A methionine on one strand of the target, a cupin from the Terrabacteria group, lies directly beneath the starting binder's third helix. Every structure and outcome here is computed, so binding is predicted rather than measured.

Target: MPVNKREDRPLTQMMVGVQRRTMLWGNSMLLAEIHIEPGGEVPLHDHPYEQIGYCIEGTFDFDIGEETHHIEAGGSWVVPSNVPHRAVATSKCFLVEVWSPARDDYKN

Starting binder: SEKKIKELAKELYKKADGFGEGARDFTGTSKVMGVMPFNPYRLLNYIQFVMYHVPHSPLSEEQKKELLEIAEKIKSLVLEEIEKLQ

In silico complex, binder last:
Amino acid sequence: MPVNKREDRPLTQMMVGVQRRTMLWGNSMLLAEIHIEPGGEVPLHDHPYEQIGYCIEGTFDFDIGEETHHIEAGGSWVVPSNVPHRAVATSKCFLVEVWSPARDDYKN
Amino acid sequence: SEKKIKELAKELYKKADGFGEGARDFTGTSKVMGVMPFNPYRLLNYIQFVMYHVPHSPLSEEQKKELLEIAEKIKSLVLEEIEKLQ
């Protein structure tokens, strides 16, 4: 399906304070919204997917490898394949992220 | 207790690591739980991440069951620690 509206896509609770809305995917990439409540954490993890994101609203601290970055609205990032990363929201966050290859576990 | 939670987290990490690429999405998270400073709320967040991703992984059903059994024990103990703080 080449286009979607957020109203037609389910919001999934991944853990306390962290929700994901997968919008769509193609053969190579998957796009989702990530919503993080203040103090919510996406735990430290890594995966073979490369990940690029953009912060629509809010602020968070983002560990990428050995570096910690403070991200605000308008900020963007790339997490290379297999690089550990962790996010902690310092205010309510609305993020848009893309994974490549299109991760099957987020296709709902 | 803190000690038992850390032991189970290290066991979870060892099993996930031994299962290879199919457990990759949560192996690092499992490793951190075994070494991070003790914080039951953060541990709950980390174990929930693992428990969310295991069922969706390409692991065999038996491998998933092994990991979830350990993860449920961790979650139960973490919730007990949280109750002590309230």
């Amino acid at each position: 399906m080449p286009v979607n509206k957020r109203e037609d896509r389910p919001l999934t609770q991944m853990m306390v304070g962290v929700q994901r809305r997968t919008m769509l995917w193609g053969n190579s990439m998957l796009l989702a919204e990530i919503h993080i409540e203040p103090g919510g954490e996406v735990p430290l993890h890594d995966h073979p997917y490369e990940q690029i994101g953009y912060c629509i609203e809010g602020t968070f601290d983002f560990d990428i490898g050995e570096e910690t970055h403070h991200i605000e609205a308008g900020g963007s990032w790339v997490v290379p394949s297999n690089v550990p990363h962790r996010a902690v929201a310092t205010s309510k966050c609305f993020l848009v992220e893309v994974w490549s290859p299109a991760r099957d576990d987020y296709k709902n | 207790s803190e000690k038992k939670i850390k032991e189970l987290a290290k066991e979870l990490y060892k099993k996930a690591d031994g299962f290879g690429e199919g457990a990759r999405d949560f192996t690092g998270t499992s490793k951190v739980m075994g070494v991070m400073p003790f914080n039951p709320y953060r541990l709950l967040n980390y174990i929930q991440f693992v428990m969310y991703h295991v069922p969706h992984s390409p692991l065999s059903e038996e491998q998933k069951k092994e990991l979830l059994e350990i993860a449920e024990k961790i979650k139960s103990l973490v919730l007990e620690e949280i109750e002590k703080l309230q």

That methionine is the target's M15, and its neighbours at the site include E41 and the loop from P43 to Y49. All changes are to the binder. Each design is made from the running best, initially the starting binder, and compared with it.

What happens with R42E and F49M?

Prediction: The design ranks far worse. It has no reliable pose, so its contacts are unknown. In helix 3, R42 forms a salt bridge with the target's E41, and F49 rests on the target's M15, P43 and H45. Glutamate may repel E41, while methionine lacks the ring's broad face.

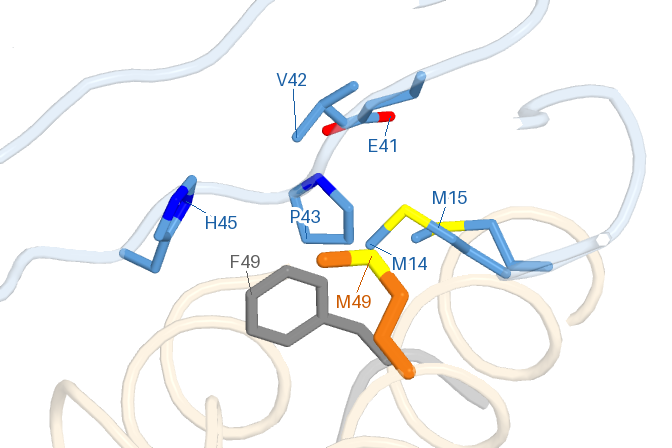
F49M laid onto the earlier pose near target M15, P43 and H45, with the old side chain gray, the new orange and the target blue. The close-ups each come from a single predicted structure, whose polar contacts are dashed; the description keeps to bonds found in a majority of the models.

How do R42Y, N45L and Q48R fare?

Prediction: Predicted binding is much weaker, and the pose is uncertain. Tyrosine cannot keep R42's salt bridge. The other changes replace helix 3 amides that hydrogen-bond to the target's backbone, N45 at E41 and Q48 at V16.

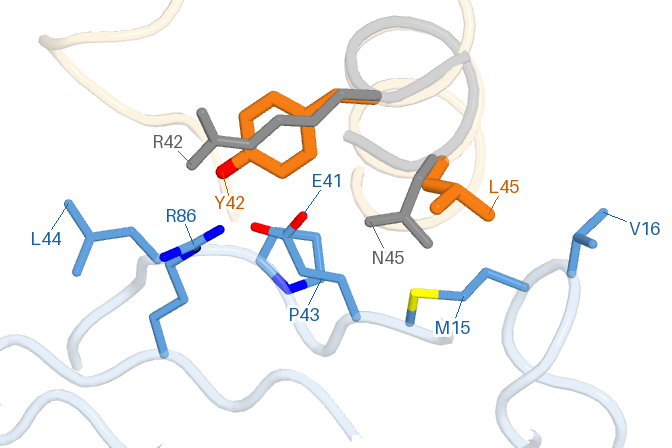
R42Y and N45L laid onto the earlier pose near target M15, E41 and R86.

What about G34A with Q48E?

Prediction: The ranking is about the same, and neither change is kept. Position 34, in helix 2, makes no steady contact either way. Glutamate, shaped like glutamine, preserves the contact with the target's M15 and the backbone hydrogen bond at V16.

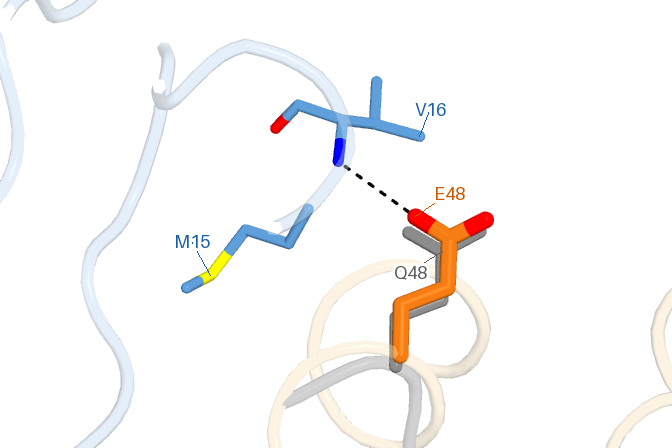
Q48E beside target M15 and V16.

What do D25W and V32Y do?

Prediction: This design is predicted to bind far worse. No dependable pose emerges. Tryptophan removes the salt bridge from the binder's loop residue D25 to the target's R103. Tyrosine may be too bulky where V32, in helix 2, meets the target's L44.

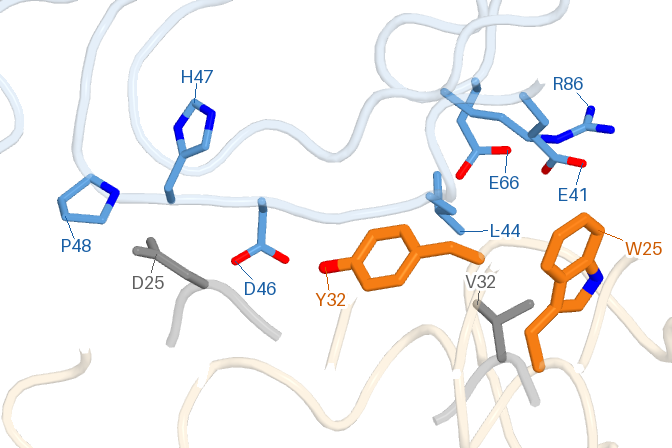
D25W and V32Y laid onto the earlier pose near target L44, H47 and P48.

Where do F49M, H53R and H56R lead?

Prediction: They rank much worse, with no settled pose. Besides F49's ring, helix 3 gives up H53, which hydrogen-bonds to the target's Y106, and H56, which lies against the target's D105. Any of these losses could matter.

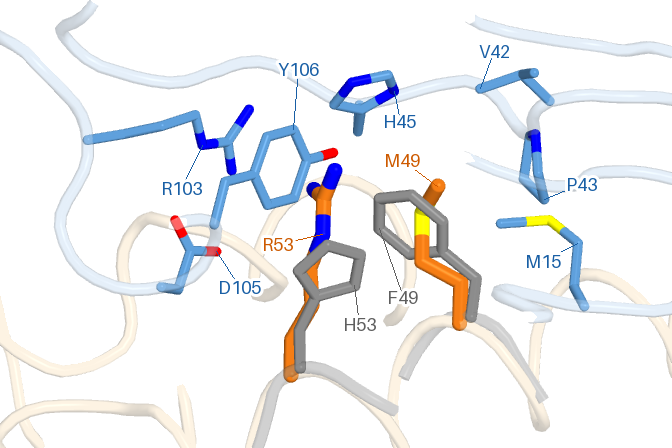
F49M and H53R near target M15, D105 and Y106.

How does R24K with D25F compare?

Prediction: Predicted binding is essentially unchanged, so the starting binder stays. In the binder's loop, lysine keeps R24's hydrogen bond to the target's N82 but loses its salt bridge to D46. Phenylalanine trades the R103 salt bridge for contact with the target's H47, P48 and Y49. The binder's T29 also loses its backbone-to-backbone hydrogen bond with the target's L44. Gains and losses may cancel.

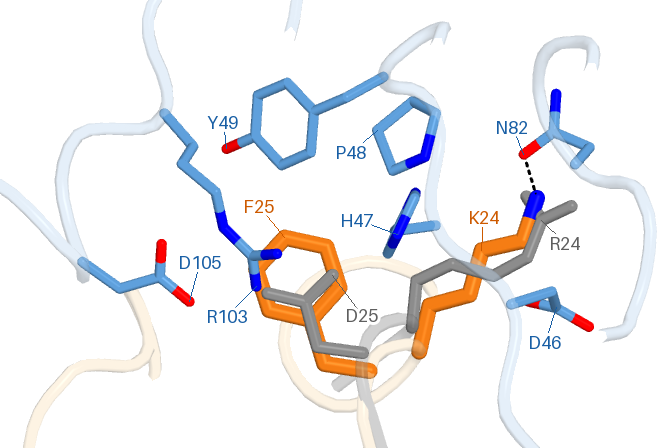
D25F and R24K among target D46, H47, P48, Y49 and N82.

What follows from D25W, Y46V and H53L?

Prediction: The design ranks far worse and cannot be placed reliably. The binder's Y46, in helix 3, covers the target's E41 and P43 and hydrogen-bonds to E41. Valine is shorter and has no hydroxyl, and leucine cannot replace H53's hydrogen bond. Tryptophan at 25 may contribute too.

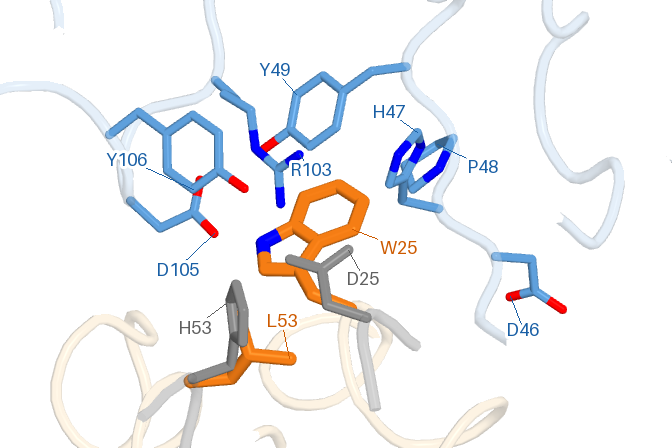
D25W and H53L near target H47, R103 and Y106.

What about R24Y, F49L and Y52I?

Prediction: Predicted binding is far weaker, and the pose is unresolved. The binder's Y52, in helix 3, leans on the target's T12 and M14 and hydrogen-bonds to R20. Losing this ring and F49's plausibly leaves the surface poorly covered, and R24's charge goes as well.

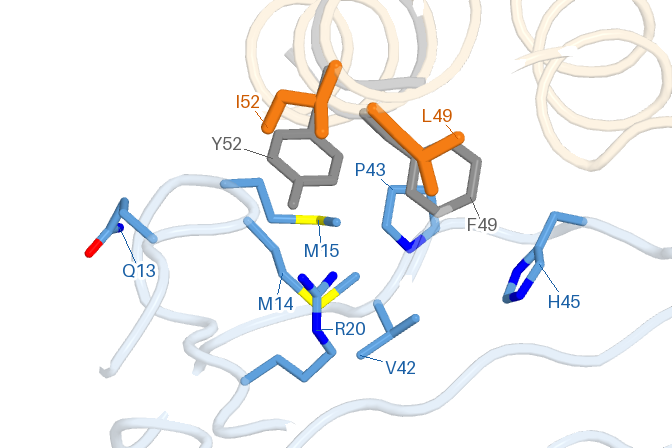
Y52I and F49L near target M14, M15, R20 and P43.

How do Y46M and H53M fare?

Prediction: The pair ranks much worse, without a trustworthy pose. Methionine offers flexible, nonpolar bulk, probably a poor substitute for rings that hydrogen-bond to the target's E41 and Y106.

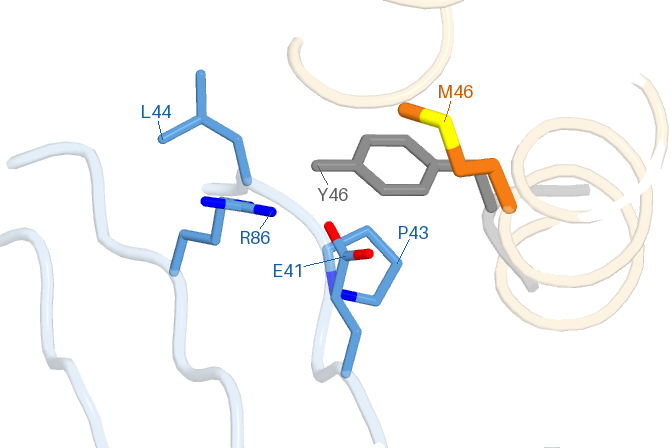
Y46M near target E41, P43 and L44.

What happens with R24L, T29S and H53Y?

Prediction: The design is predicted to bind far worse. Its placement is uncertain. Leucine cannot make R24's polar contacts, serine lacks the methyl group of T29, which sits against the target's P43 from helix 2, and tyrosine may be too long beside the target's Y106.

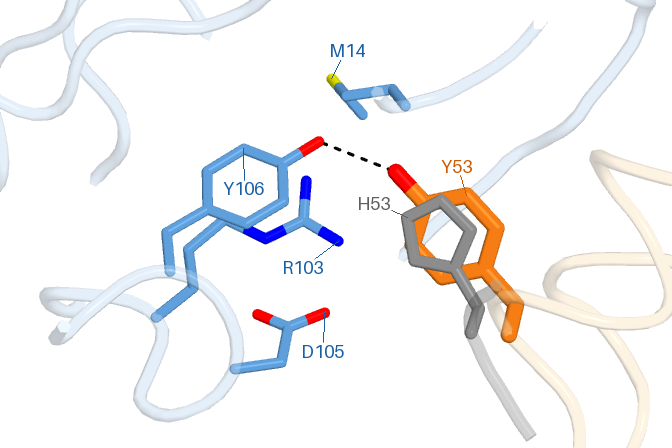
H53Y near target R103, D105 and Y106.

What do R42K and F49Y do?

Prediction: They rank worse. Lysine loses the salt bridge to the target's E41 yet stays near the like-charged R86. Tyrosine keeps F49's contacts and adds a hydrogen bond to the target's H45. The lost bridge is a plausible cause, though neither change is tested alone.

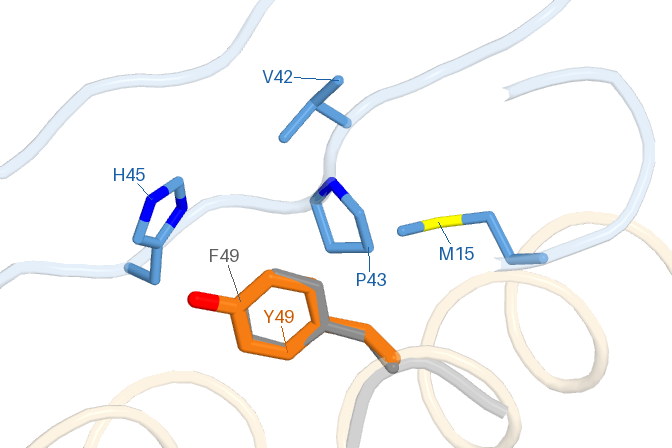
F49Y against target M15, P43 and H45.

How does S1M with G28L compare?

Prediction: Predicted binding is much stronger, and this becomes the running best. Glycine 28, in helix 2, only grazes the target's L44, whereas leucine nestles against the target's L44, H45 and P84. Position 1 makes no steady contact either way, so the new nonpolar packing is the likelier explanation. T29's backbone-to-backbone hydrogen bond is lost along the way.

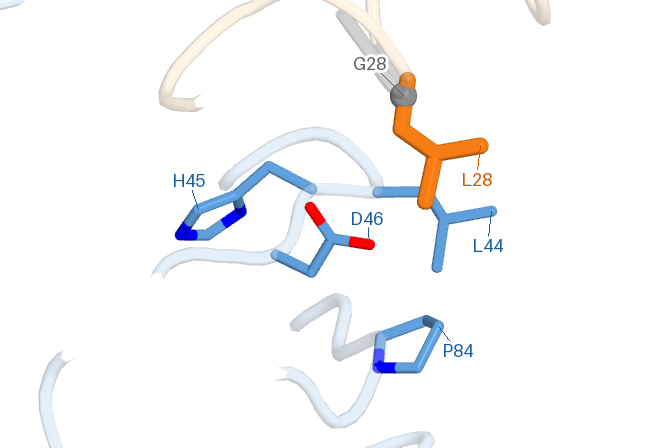
G28L beside target L44, H45, D46 and P84.

Where do V32M, Y46W and F49P lead?

Prediction: The design ranks far worse, with no credible pose. Proline removes F49's aromatic ring and probably distorts helix 3. Tryptophan lacks Y46's hydroxyl, and methionine lengthens a side chain that just brushes the target's L44.

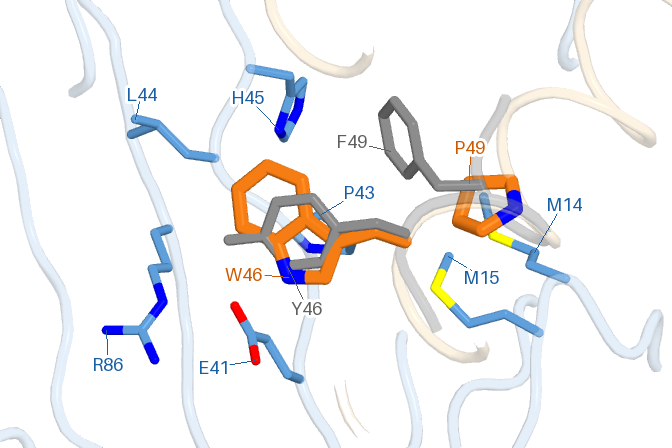
F49P and Y46W laid onto the earlier pose near target M15, E41 and P43.

What follows from D25S, N39D and P55K?

Prediction: This design is predicted to bind better, and all three changes are carried forward. Serine gives up the salt bridge to the target's R103 and only skims the surface, but it also removes a negative charge near the target's D105. The binder's L28 gains contact with the target's D46, while the binder's N45 loses P43. Positions 39, in a loop, and 55, in helix 3, make no steady contact before or after. The contacts do not settle which change helps.

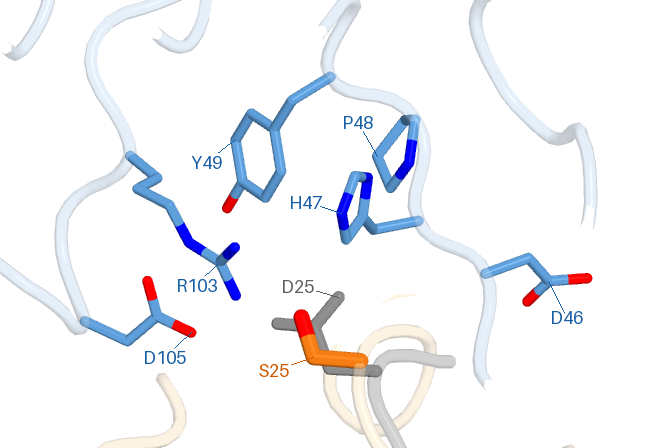
D25S near target D46, H47, R103 and D105.

What about Q48K with F49I?

Prediction: Predicted binding is far weaker. Lysine loses Q48's contact with the target's M15 and its hydrogen bond at V16. Isoleucine still meets the target's M15 and P43 but misses H45. Further along, the binder's Y52 leaves T12 and M14, and H53 loses its bond to Y106, suggesting that helix 3 sits less snugly.

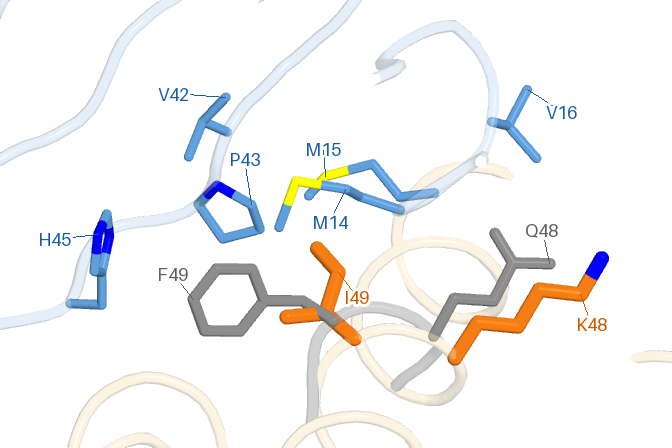
F49I and Q48K near target M15, V16, P43 and H45.

How do S25Q, L28W and R42F fare?

Prediction: They rank much worse, and the pose is unreliable. Tryptophan may overfill the space that L28 occupies, while phenylalanine cannot form R42's salt bridge. The effect of glutamine in the binder's loop is unclear.

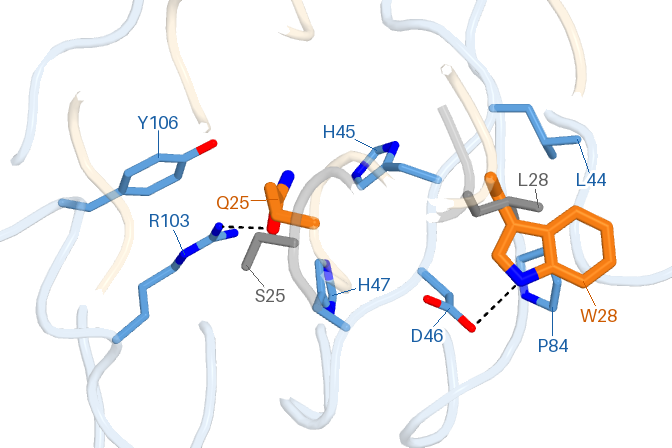
L28W and S25Q near target L44, H45, P84 and R103.

What happens with R42H and Q48F?

Prediction: The design is predicted to bind worse. Histidine reaches the target's E41 with a hydrogen bond in place of a salt bridge. Phenylalanine covers the target's M15 and V16 but cannot bond to the backbone, and the binder's V32 slips off L44. Weaker polar anchoring may outweigh the extra packing.

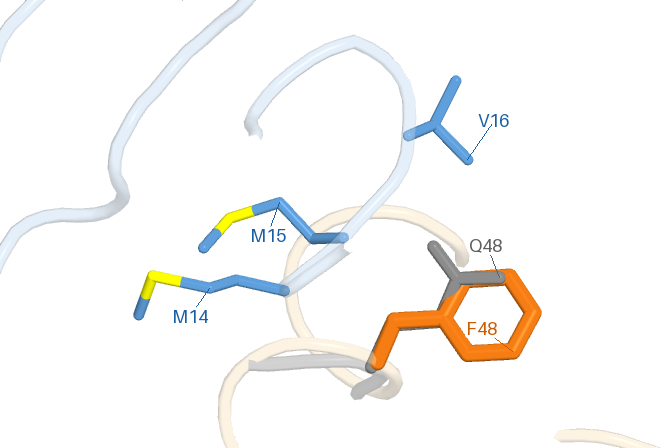
Q48F beside target M14, M15 and V16.

What do E21D, L28D and Y46L do?

Prediction: The ranking is far worse, with no well-defined pose. Aspartate at 28 would put a negative charge against the target's nonpolar L44 and P84 and near its acidic D46. Leucine at 46 lacks tyrosine's hydroxyl. The binder's loop residue E21 has no steady contact to lose.

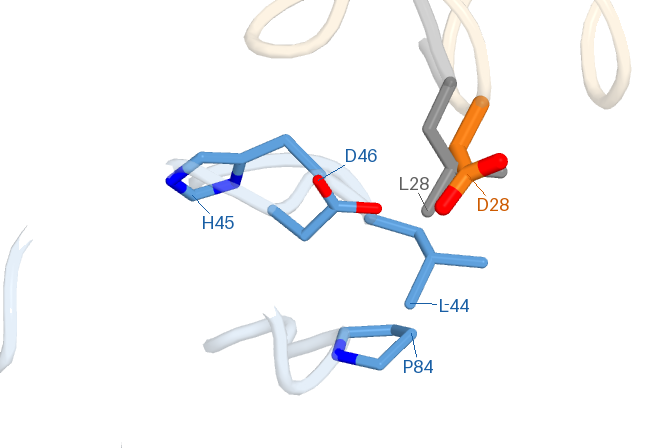
L28D near target L44, H45, D46 and P84.

How does L28I with F49Y compare?

Prediction: Predicted binding is much weaker. Both side chains touch the same target residues as before, though this tyrosine makes no hydrogen bond to the target's H45. The binder's N45 regains P43, and V32 loses L44. These small shifts do not explain so large a drop.

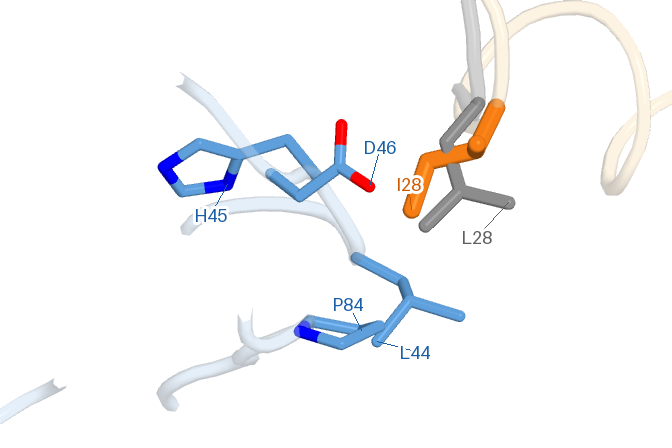
L28I beside target L44, H45, D46 and P84.

The best design overall carries S1M, D25S, G28L, N39D and P55K. It ranks far better than the starting binder, and its interface is predicted with confidence.

Final binder: MEKKIKELAKELYKKADGFGEGARSFTLTSKVMGVMPFDPYRLLNYIQFVMYHVKHSPLSEEQKKELLEIAEKIKSLVLEEIEKLQ

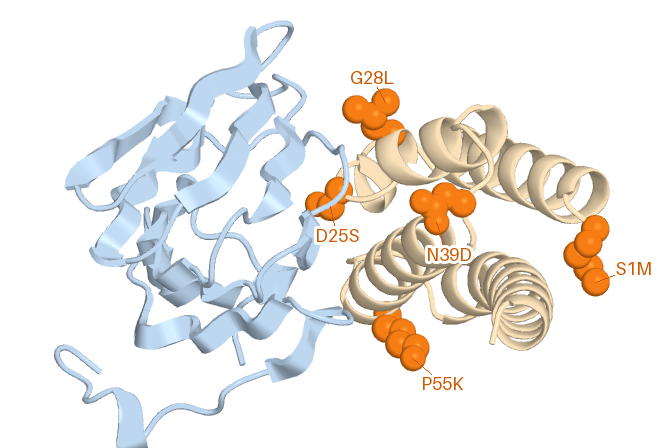
The final complex, with the target pale blue, the binder pale orange and the changed side chains as orange spheres.

For this target, the predictions favor leucine at binder position 28, against the target's L44, H45, D46 and P84, and phenylalanine at 49, across the target's M15, P43 and H45. They favor arginine at 42 and tyrosine at 46 to engage the target's E41. Asparagine at 45 and glutamine or glutamate at 48 bond to the target's backbone around M15. The binder's Y52, H53 and H56 extend the interface to the target's M14, R20, Y106 and D105, while R24, T29 and V32 meet its N82 and L44. Position 25 can do without a salt bridge, and serine is the residue kept there.

The predictions argue against replacing the binder's R42, Y46, F49 or H53, and against tryptophan, aspartate or even isoleucine in place of L28. Because changes always come in groups, these preferences are inferences, firmest where several different replacements point the same way.